Student: A glutamate sits among the exposed strands of this target, N-acetylglutamate synthase from Micromonospora sp. KC723, facing a helical minibinder of 85 residues.

The target sequence is: MVPVVTPSLDRRRFAAVADVVAGEVGTETVFTYHEHDGVVWADYTGGSIRRGHLVGTRDGDRLDFRYVQLNNDGRTSSGHCVSEISVLPDGRLRLHETWSWESRPGSGVSVVEELPGVTDPGYGSR

The starting binder is: NHLSEEERLFRAERRRFEWFKEKFERIKKALKEAKENGNDKQLKQVKEALEFMKQRVQQFLENIEDEEVREMAEEMLKEIDELLQ

Predicted structure:
């Protein structure tokens, strides 16, 4: 089986499609992903997240990473996520996440979706 | 390197299936937690993750050559359907 090759995550921004139940990420949390040579990382902030960071690996349409985050109450939390990439008809990405806390009990699922980008400006754009 | 193309294919199919197994275990854990919490929104989110996984396992099955992997994936699909009922 040849893995489905999906576009690079590098410099793409994502937000959750809904507030993540049992998690801290909400629709206001924006992830900025990066990718190089099979390594992925991202920074995220917004909603109840002051600062969040993740780092891990990519294999085809699959991500495996750990994350650490500081919420607005000053609490730090960390966990492990496996994520699967799908491509929307317009080329934007969705990340289908299954996560577990490692610093406390609990697990869950989430979907983050690439934010609509500013179309590359045509010179003379409105 | 020393593996035939068939052996490489079977190893790749098995690795992909192991990924499905890990993901499925994570989703089942999340489902148990959603039921224990009695949270309808959480339950809905987990069932949506199951639906997505169902689609990916069905796609995986379309091209599988390794009969052992095919049988395991078919059993997983049956379990997914039971959980969605």
């Amino acid at each position: 089986m040849v893995p489905v090759v999906t576009p690079s995550l590098d410099r793409r921004r994502f937000a959750a499609v809904a507030d993540v139940v049992a998690g801290e990420v909400g629709t206001e949390t924006v992830f900025t992903y990066h990718e190089h040579d099979g390594v992925v990382w991202a920074d995220y902030t917004g909603g109840s997240i002051r600062r969040g960071h993740l780092v891990g690996t990519r294999d085809g349409d699959r991500l495996d990473f750990r994350y650490v985050q500081l919420n607005n109450d000053g609490r730090t939390s960390s966990g492990h996520c496996v994520s699967e990439i799908s491509v929307l008809p317009d080329g934007r990405l969705r990340l289908h996440e299954t996560w577990s806390w490692e610093s406390r009990p609990g697990s869950g699922v989430s979907v983050v979706e690439e934010l609509p980008g500013v179309t590359d400006p045509g010179y003379g754009s409105r | 390197n020393h593996l035939s193309e068939e052996e490489r294919l079977f190893r790749a199919e098995r690795r992909r299936f192991e990924w499905f197994k890990e993901k499925f275990e994570r989703i089942k854990k999340a489902l148990k937690e959603a039921k224990e919490n009695g949270n309808d929104k959480q339950l809905k989110q987990v069932k949506e993750a199951l639906e997505f996984m169902k689609q990916r396992v069905q796609q995986f099955l379309e091209n599988i050559e390794d009969e052992e992997v095919r049988e395991m994936a078919e059993e997983m699909l049956k379990e997914i359907d039971e959980l969605l009922q």

Tutor: That glutamate is target E84, which initially pairs with binder R16, K23 and R56. All structures and binding effects here are computed, with no experimental measurement behind them. Each variant changes the template, meaning the best binder so far.

Student: How does W19->Q alter recognition of the target?

Tutor: Predicted recognition improves, and this becomes the template. In helix 1, tryptophan lies against target R62 and V82. Glutamine keeps the R62 contact and hydrogen bonds to target D59, while binder E22 gains a salt bridge with R62. A smaller polar side chain probably suits this charged patch.

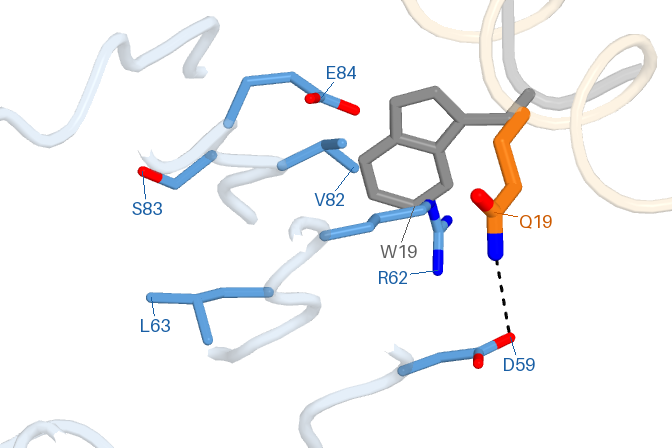
W19->Q near target D59, R62 and V82, with the old side chain gray, the new one orange and target residues blue. These views use one predicted model apiece and draw its polar contacts as dashes; some don't hold up in repeat predictions, and the text doesn't count them.

Student: Does E22->Y/R56->W hold on more tightly?

Tutor: Seemingly not; its predicted grip loosens greatly. Tyrosine trades the bridge to target R62 for contact with V82. In helix 2, tryptophan rests on target E84 and H96, giving up arginine's bridges to D61 and E84 and its hydrogen bond to the I85 backbone. Lost charge pairing is a likely cause, though the two changes cannot be separated.

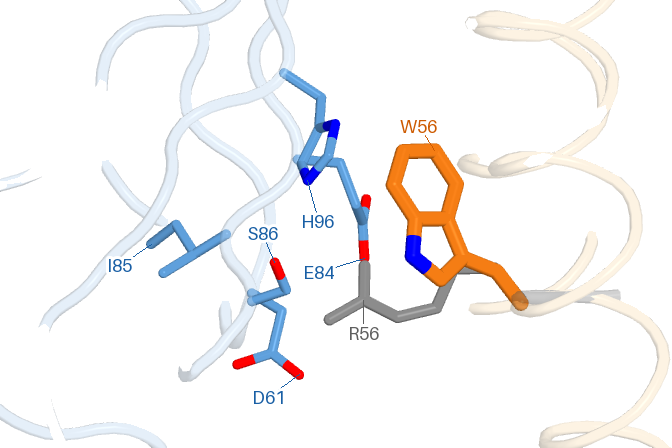
R56->W near target D61, E84, I85 and H96.

Student: Give a verdict on A49->F: tighter, looser or the same?

Tutor: Much looser, by prediction. This helix 2 alanine touches only target V109. Phenylalanine also reaches H96, E97, T98 and V111, but binder K23, I27 and K29 each lose a contact. The rigid ring may push helix 1 out of place.

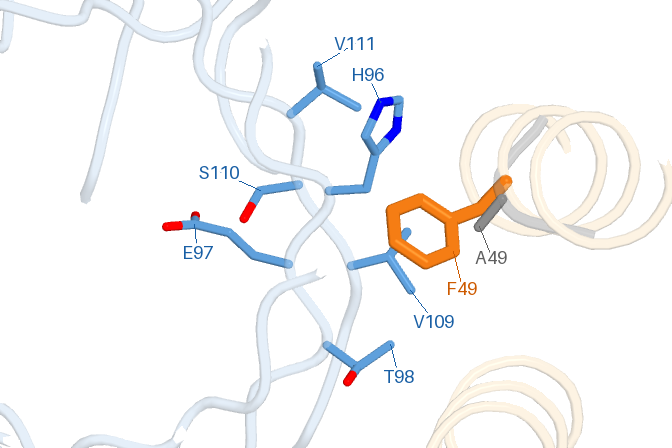
A49->F near target H96, T98, V109 and V111.

Student: Would K41->L/F52->W bind more weakly or more strongly than the template?

Tutor: More weakly, the predictions suggest. Both are in helix 2. Leucine touches target V21 just as lysine does. Tryptophan keeps phenylalanine's contacts with target E84 and H96 and adds a hydrogen bond to H96, but loses S86. The larger ring may fit less well, although neither change is tested alone.

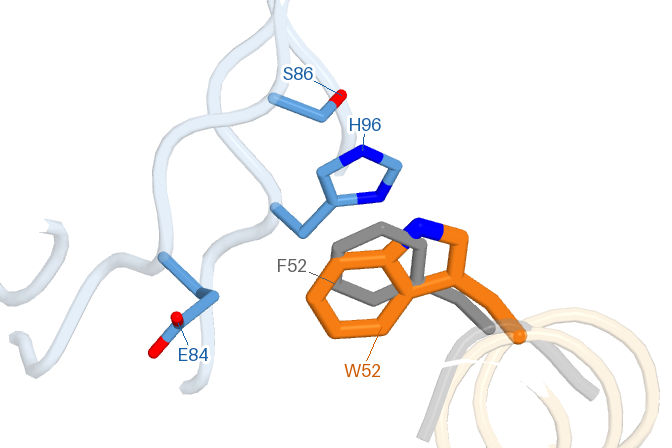
F52->W near target E84, S86 and H96.

Student: Should A49->Q be avoided?

Tutor: Not necessarily; it is predicted to be neutral, so alanine stays. Glutamine touches target H96 and V109 and hydrogen bonds to the E97 and S110 backbone, while binder I27 and Q45 lose contacts. Size alone cannot explain the phenylalanine result, then; flexibility and polarity may help glutamine fit.

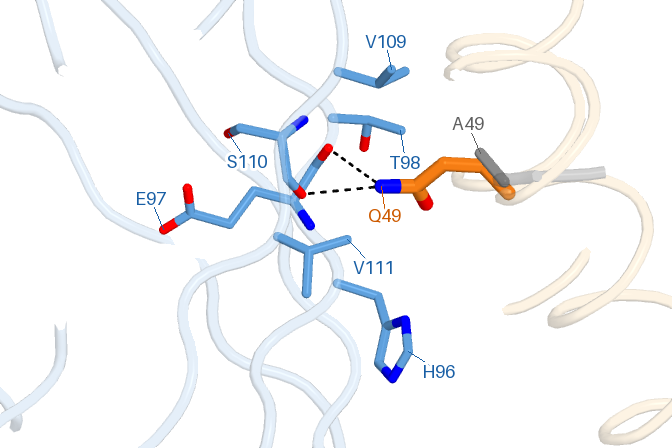
A49->Q near target H96, E97, V109 and S110.

Student: What does Q45->M do to recognition?

Tutor: Predicted recognition is essentially unchanged. This helix 2 glutamine hydrogen bonds to the backbone of target D19, whereas methionine lies against V109 and S110. Nearby binder residues both gain and lose contacts, which may even out.

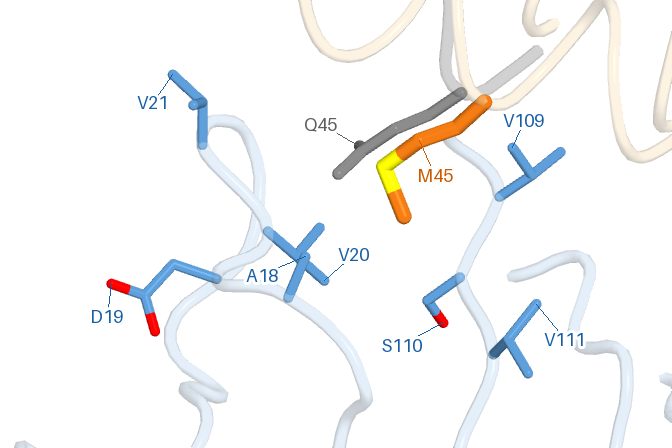
Q45->M near target D19, V109 and S110.

Student: Does K29->Q tighten the hold?

Tutor: Seemingly not; the modelled grip stays similar. In helix 1, lysine rests against target S107 and glutamine only grazes it, so that contact appears to matter little.

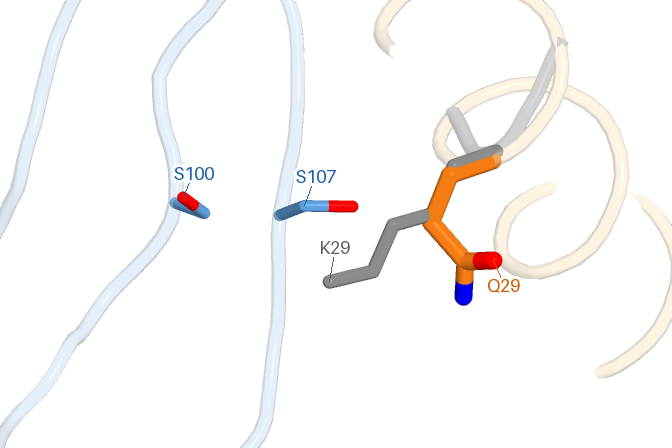
K29->Q near target S100 and S107.

Student: And the verdict on Q45->V?

Tutor: Far looser, as computed. Valine swaps the bond to target D19 for contact with V109, and binder E33 stops leaning on target G106 and S107. Methionine loses the D19 bond harmlessly, so a likelier cause is valine's short, branched shape, which also suits helices poorly.

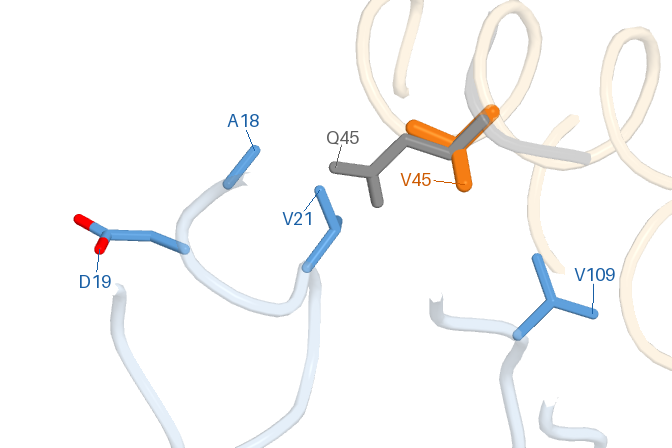
Q45->V near target D19 and V109.

Student: Would K41->E bind more weakly or more strongly?

Tutor: Probably neither; the predictions are roughly equal. Both side chains touch target V21 and neither forms a salt bridge, so charge seems unimportant here.

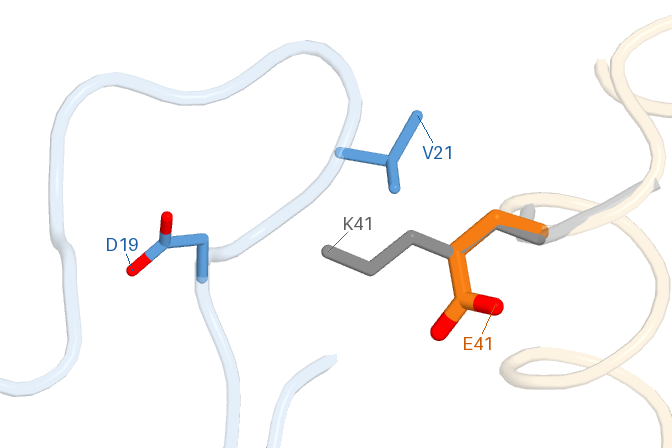
K41->E near target D19 and V21.

Student: Is E5->F/L9->V something to avoid?

Tutor: Not necessarily; its computed effect is neutral. Early in helix 1, position 5 has no lasting target contact either way. Valine loses leucine's contact with target M1, apparently at little cost.

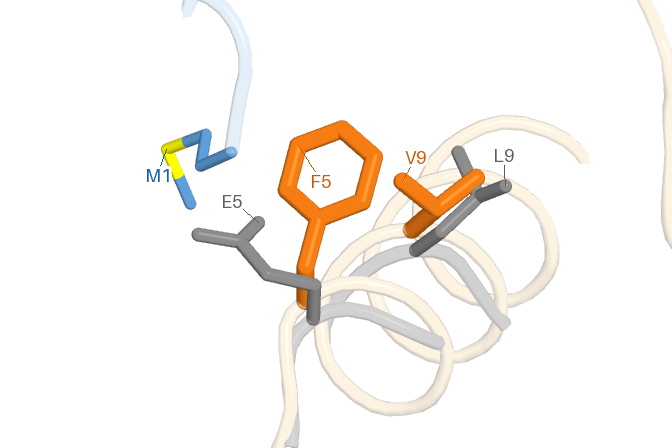
E5->F/L9->V with target M1.

Student: How does R56->Y affect recognition?

Tutor: Predicted recognition worsens sharply. Arginine ties helix 2 to target D61, E84 and the I85 backbone. With tyrosine, no reliable bound arrangement emerges, so its contacts are unknown. Together with the tryptophan variant, this suggests that the acidic patch needs a positive partner.

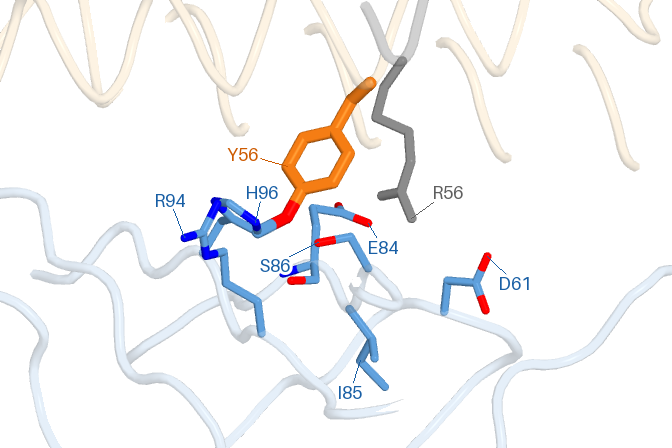
R56->Y near target D61, E84 and I85.

Student: Does E33->N/A49->I grip more tightly?

Tutor: Seemingly not; the predicted grip is much looser. In helix 1, glutamate touches target G106 and hydrogen bonds to both the side chain and backbone of S107; the shorter asparagine keeps none of that. Isoleucine adds target V111 to the V109 contact, while binder Q19 and E22 lose their polar partners. Either change could be responsible.

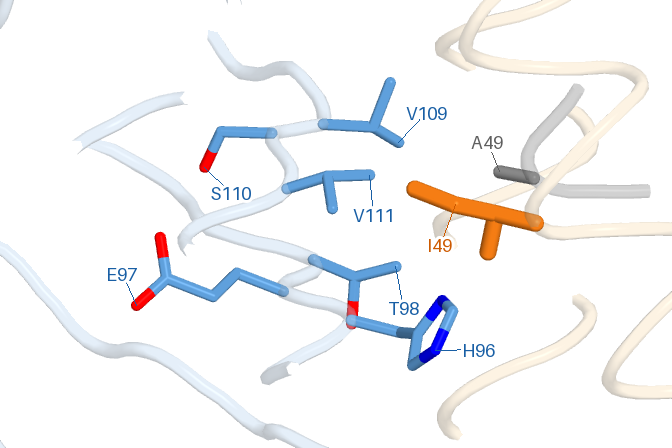
A49->I near target V109 and V111.

Student: Tighter, looser or the same for A49->D?

Tutor: Much looser, in the prediction. No trustworthy placement of the binder emerges, so contacts cannot explain it. One possibility is that a charge close to hydrophobic target V109 is costly, whereas uncharged alanine and glutamine can be accommodated.

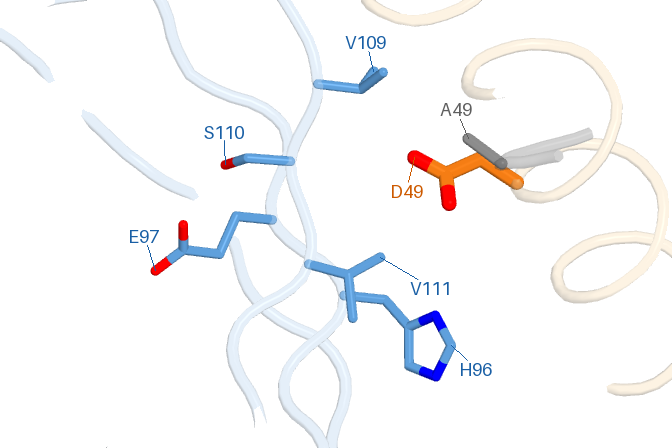
A49->D near target H96, E97 and V109.

Student: Would R16->N/R26->L be weaker or stronger?

Tutor: Much weaker, the modelling suggests. Both lie in helix 1. Asparagine replaces a salt bridge to target E84 with a hydrogen bond to R62. Leucine still touches target V82 and T98, but cannot make arginine's hydrogen bonds to the H80 side chain and the H80 and T98 backbone. Either loss, or both, could explain the drop.

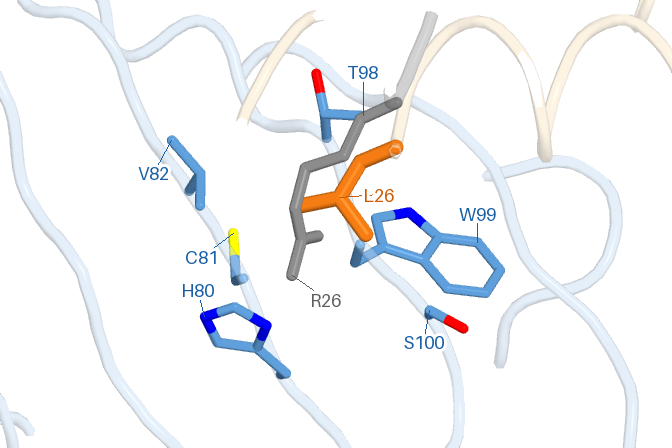
R26->L near target H80, V82 and T98.

Student: Should L9->I be avoided?

Tutor: Not necessarily; predicted binding is about the same. Like valine, isoleucine loses touch with target M1, again suggesting that this contact is dispensable.

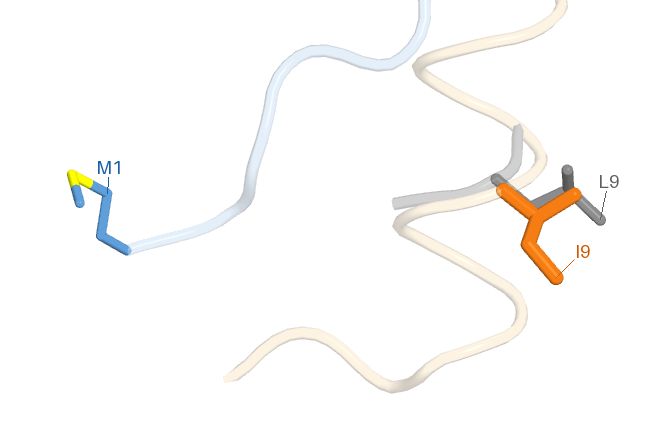
L9->I with target M1.

Student: How does K23->F/N39->D alter recognition?

Tutor: Predicted recognition improves, and both changes enter the template. In helix 1, lysine hydrogen bonds to target T98 and the V82 and H96 backbone. Phenylalanine instead spreads across V82, S83, E84, H96 and T98, a strand surface that plausibly suits a flat ring. Binder loop residue 39 goes from grazing target V21 to no lasting contact, and binder Q42 shifts from V21 to target G108 and V109. The ring is the likelier contributor, but no variant isolates it.

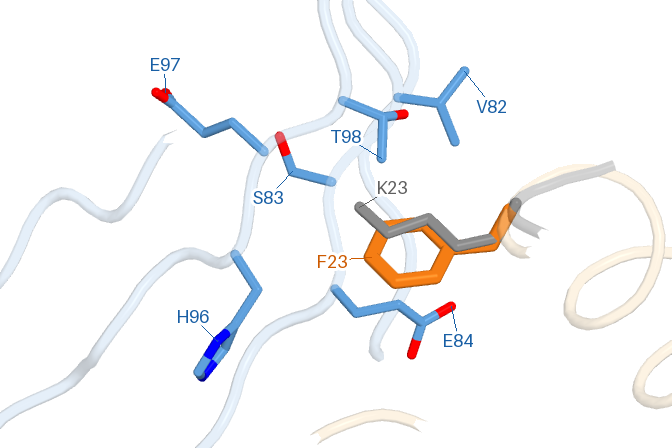
K23->F near target V82, S83, E84, H96 and T98.

Student: Does R15->M/K41->R hold on more tightly?

Tutor: Seemingly not; the expected grip stays similar, and the template is kept. Methionine removes a salt bridge from helix 1 to target D59. At 41, lysine brushes target D19 and arginine brushes D19 and V21, while binder Q45 regains its bond to the D19 backbone. The lost bridge is either minor or offset.

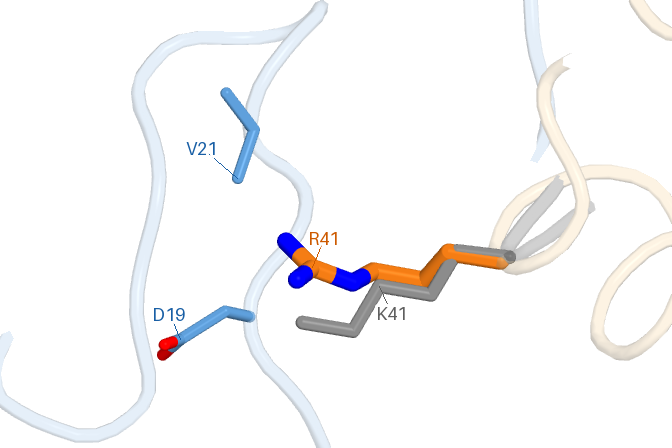
K41->R near target D19 and V21.

Student: Which design comes out best overall?

Tutor: The one carrying W19->Q/K23->F/N39->D. It is predicted to bind far better than the starting binder, and its interface is modelled with confidence.

Its sequence is: NHLSEEERLFRAERRRFEQFKEFFERIKKALKEAKENGDDKQLKQVKEALEFMKQRVQQFLENIEDEEVREMAEEMLKEIDELLQ

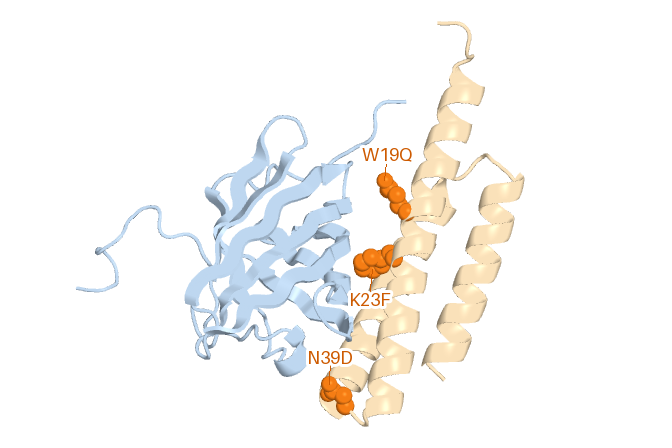
The whole final complex, with the target pale blue, the binder pale orange and the side chains changed from the start as orange spheres.

Student: So what does this target want from a binder?

Tutor: The predictions favor an aromatic centre bordered by polar contacts. Binder F23 and F52 cover the strands around target E84 and H96, R56 pairs with E84 and the I85 backbone, and Q19 offers a hydrogen bond to target D59.

They also support keeping binder R16 for target E84, E22 for R62, R26 for the H80 and T98 backbone, and E33 for S107, though these are only changed in pairs. Binder position 49 suits alanine or glutamine beside target V109, and 45 suits glutamine or methionine. Positions 5, 9, 15, 29 and 41 look tolerant.

They disfavor aromatic replacements for R56, phenylalanine or aspartate at 49, and valine at 45. Tryptophan at 52 and isoleucine at 49 are also suspect, though each comes with a second change.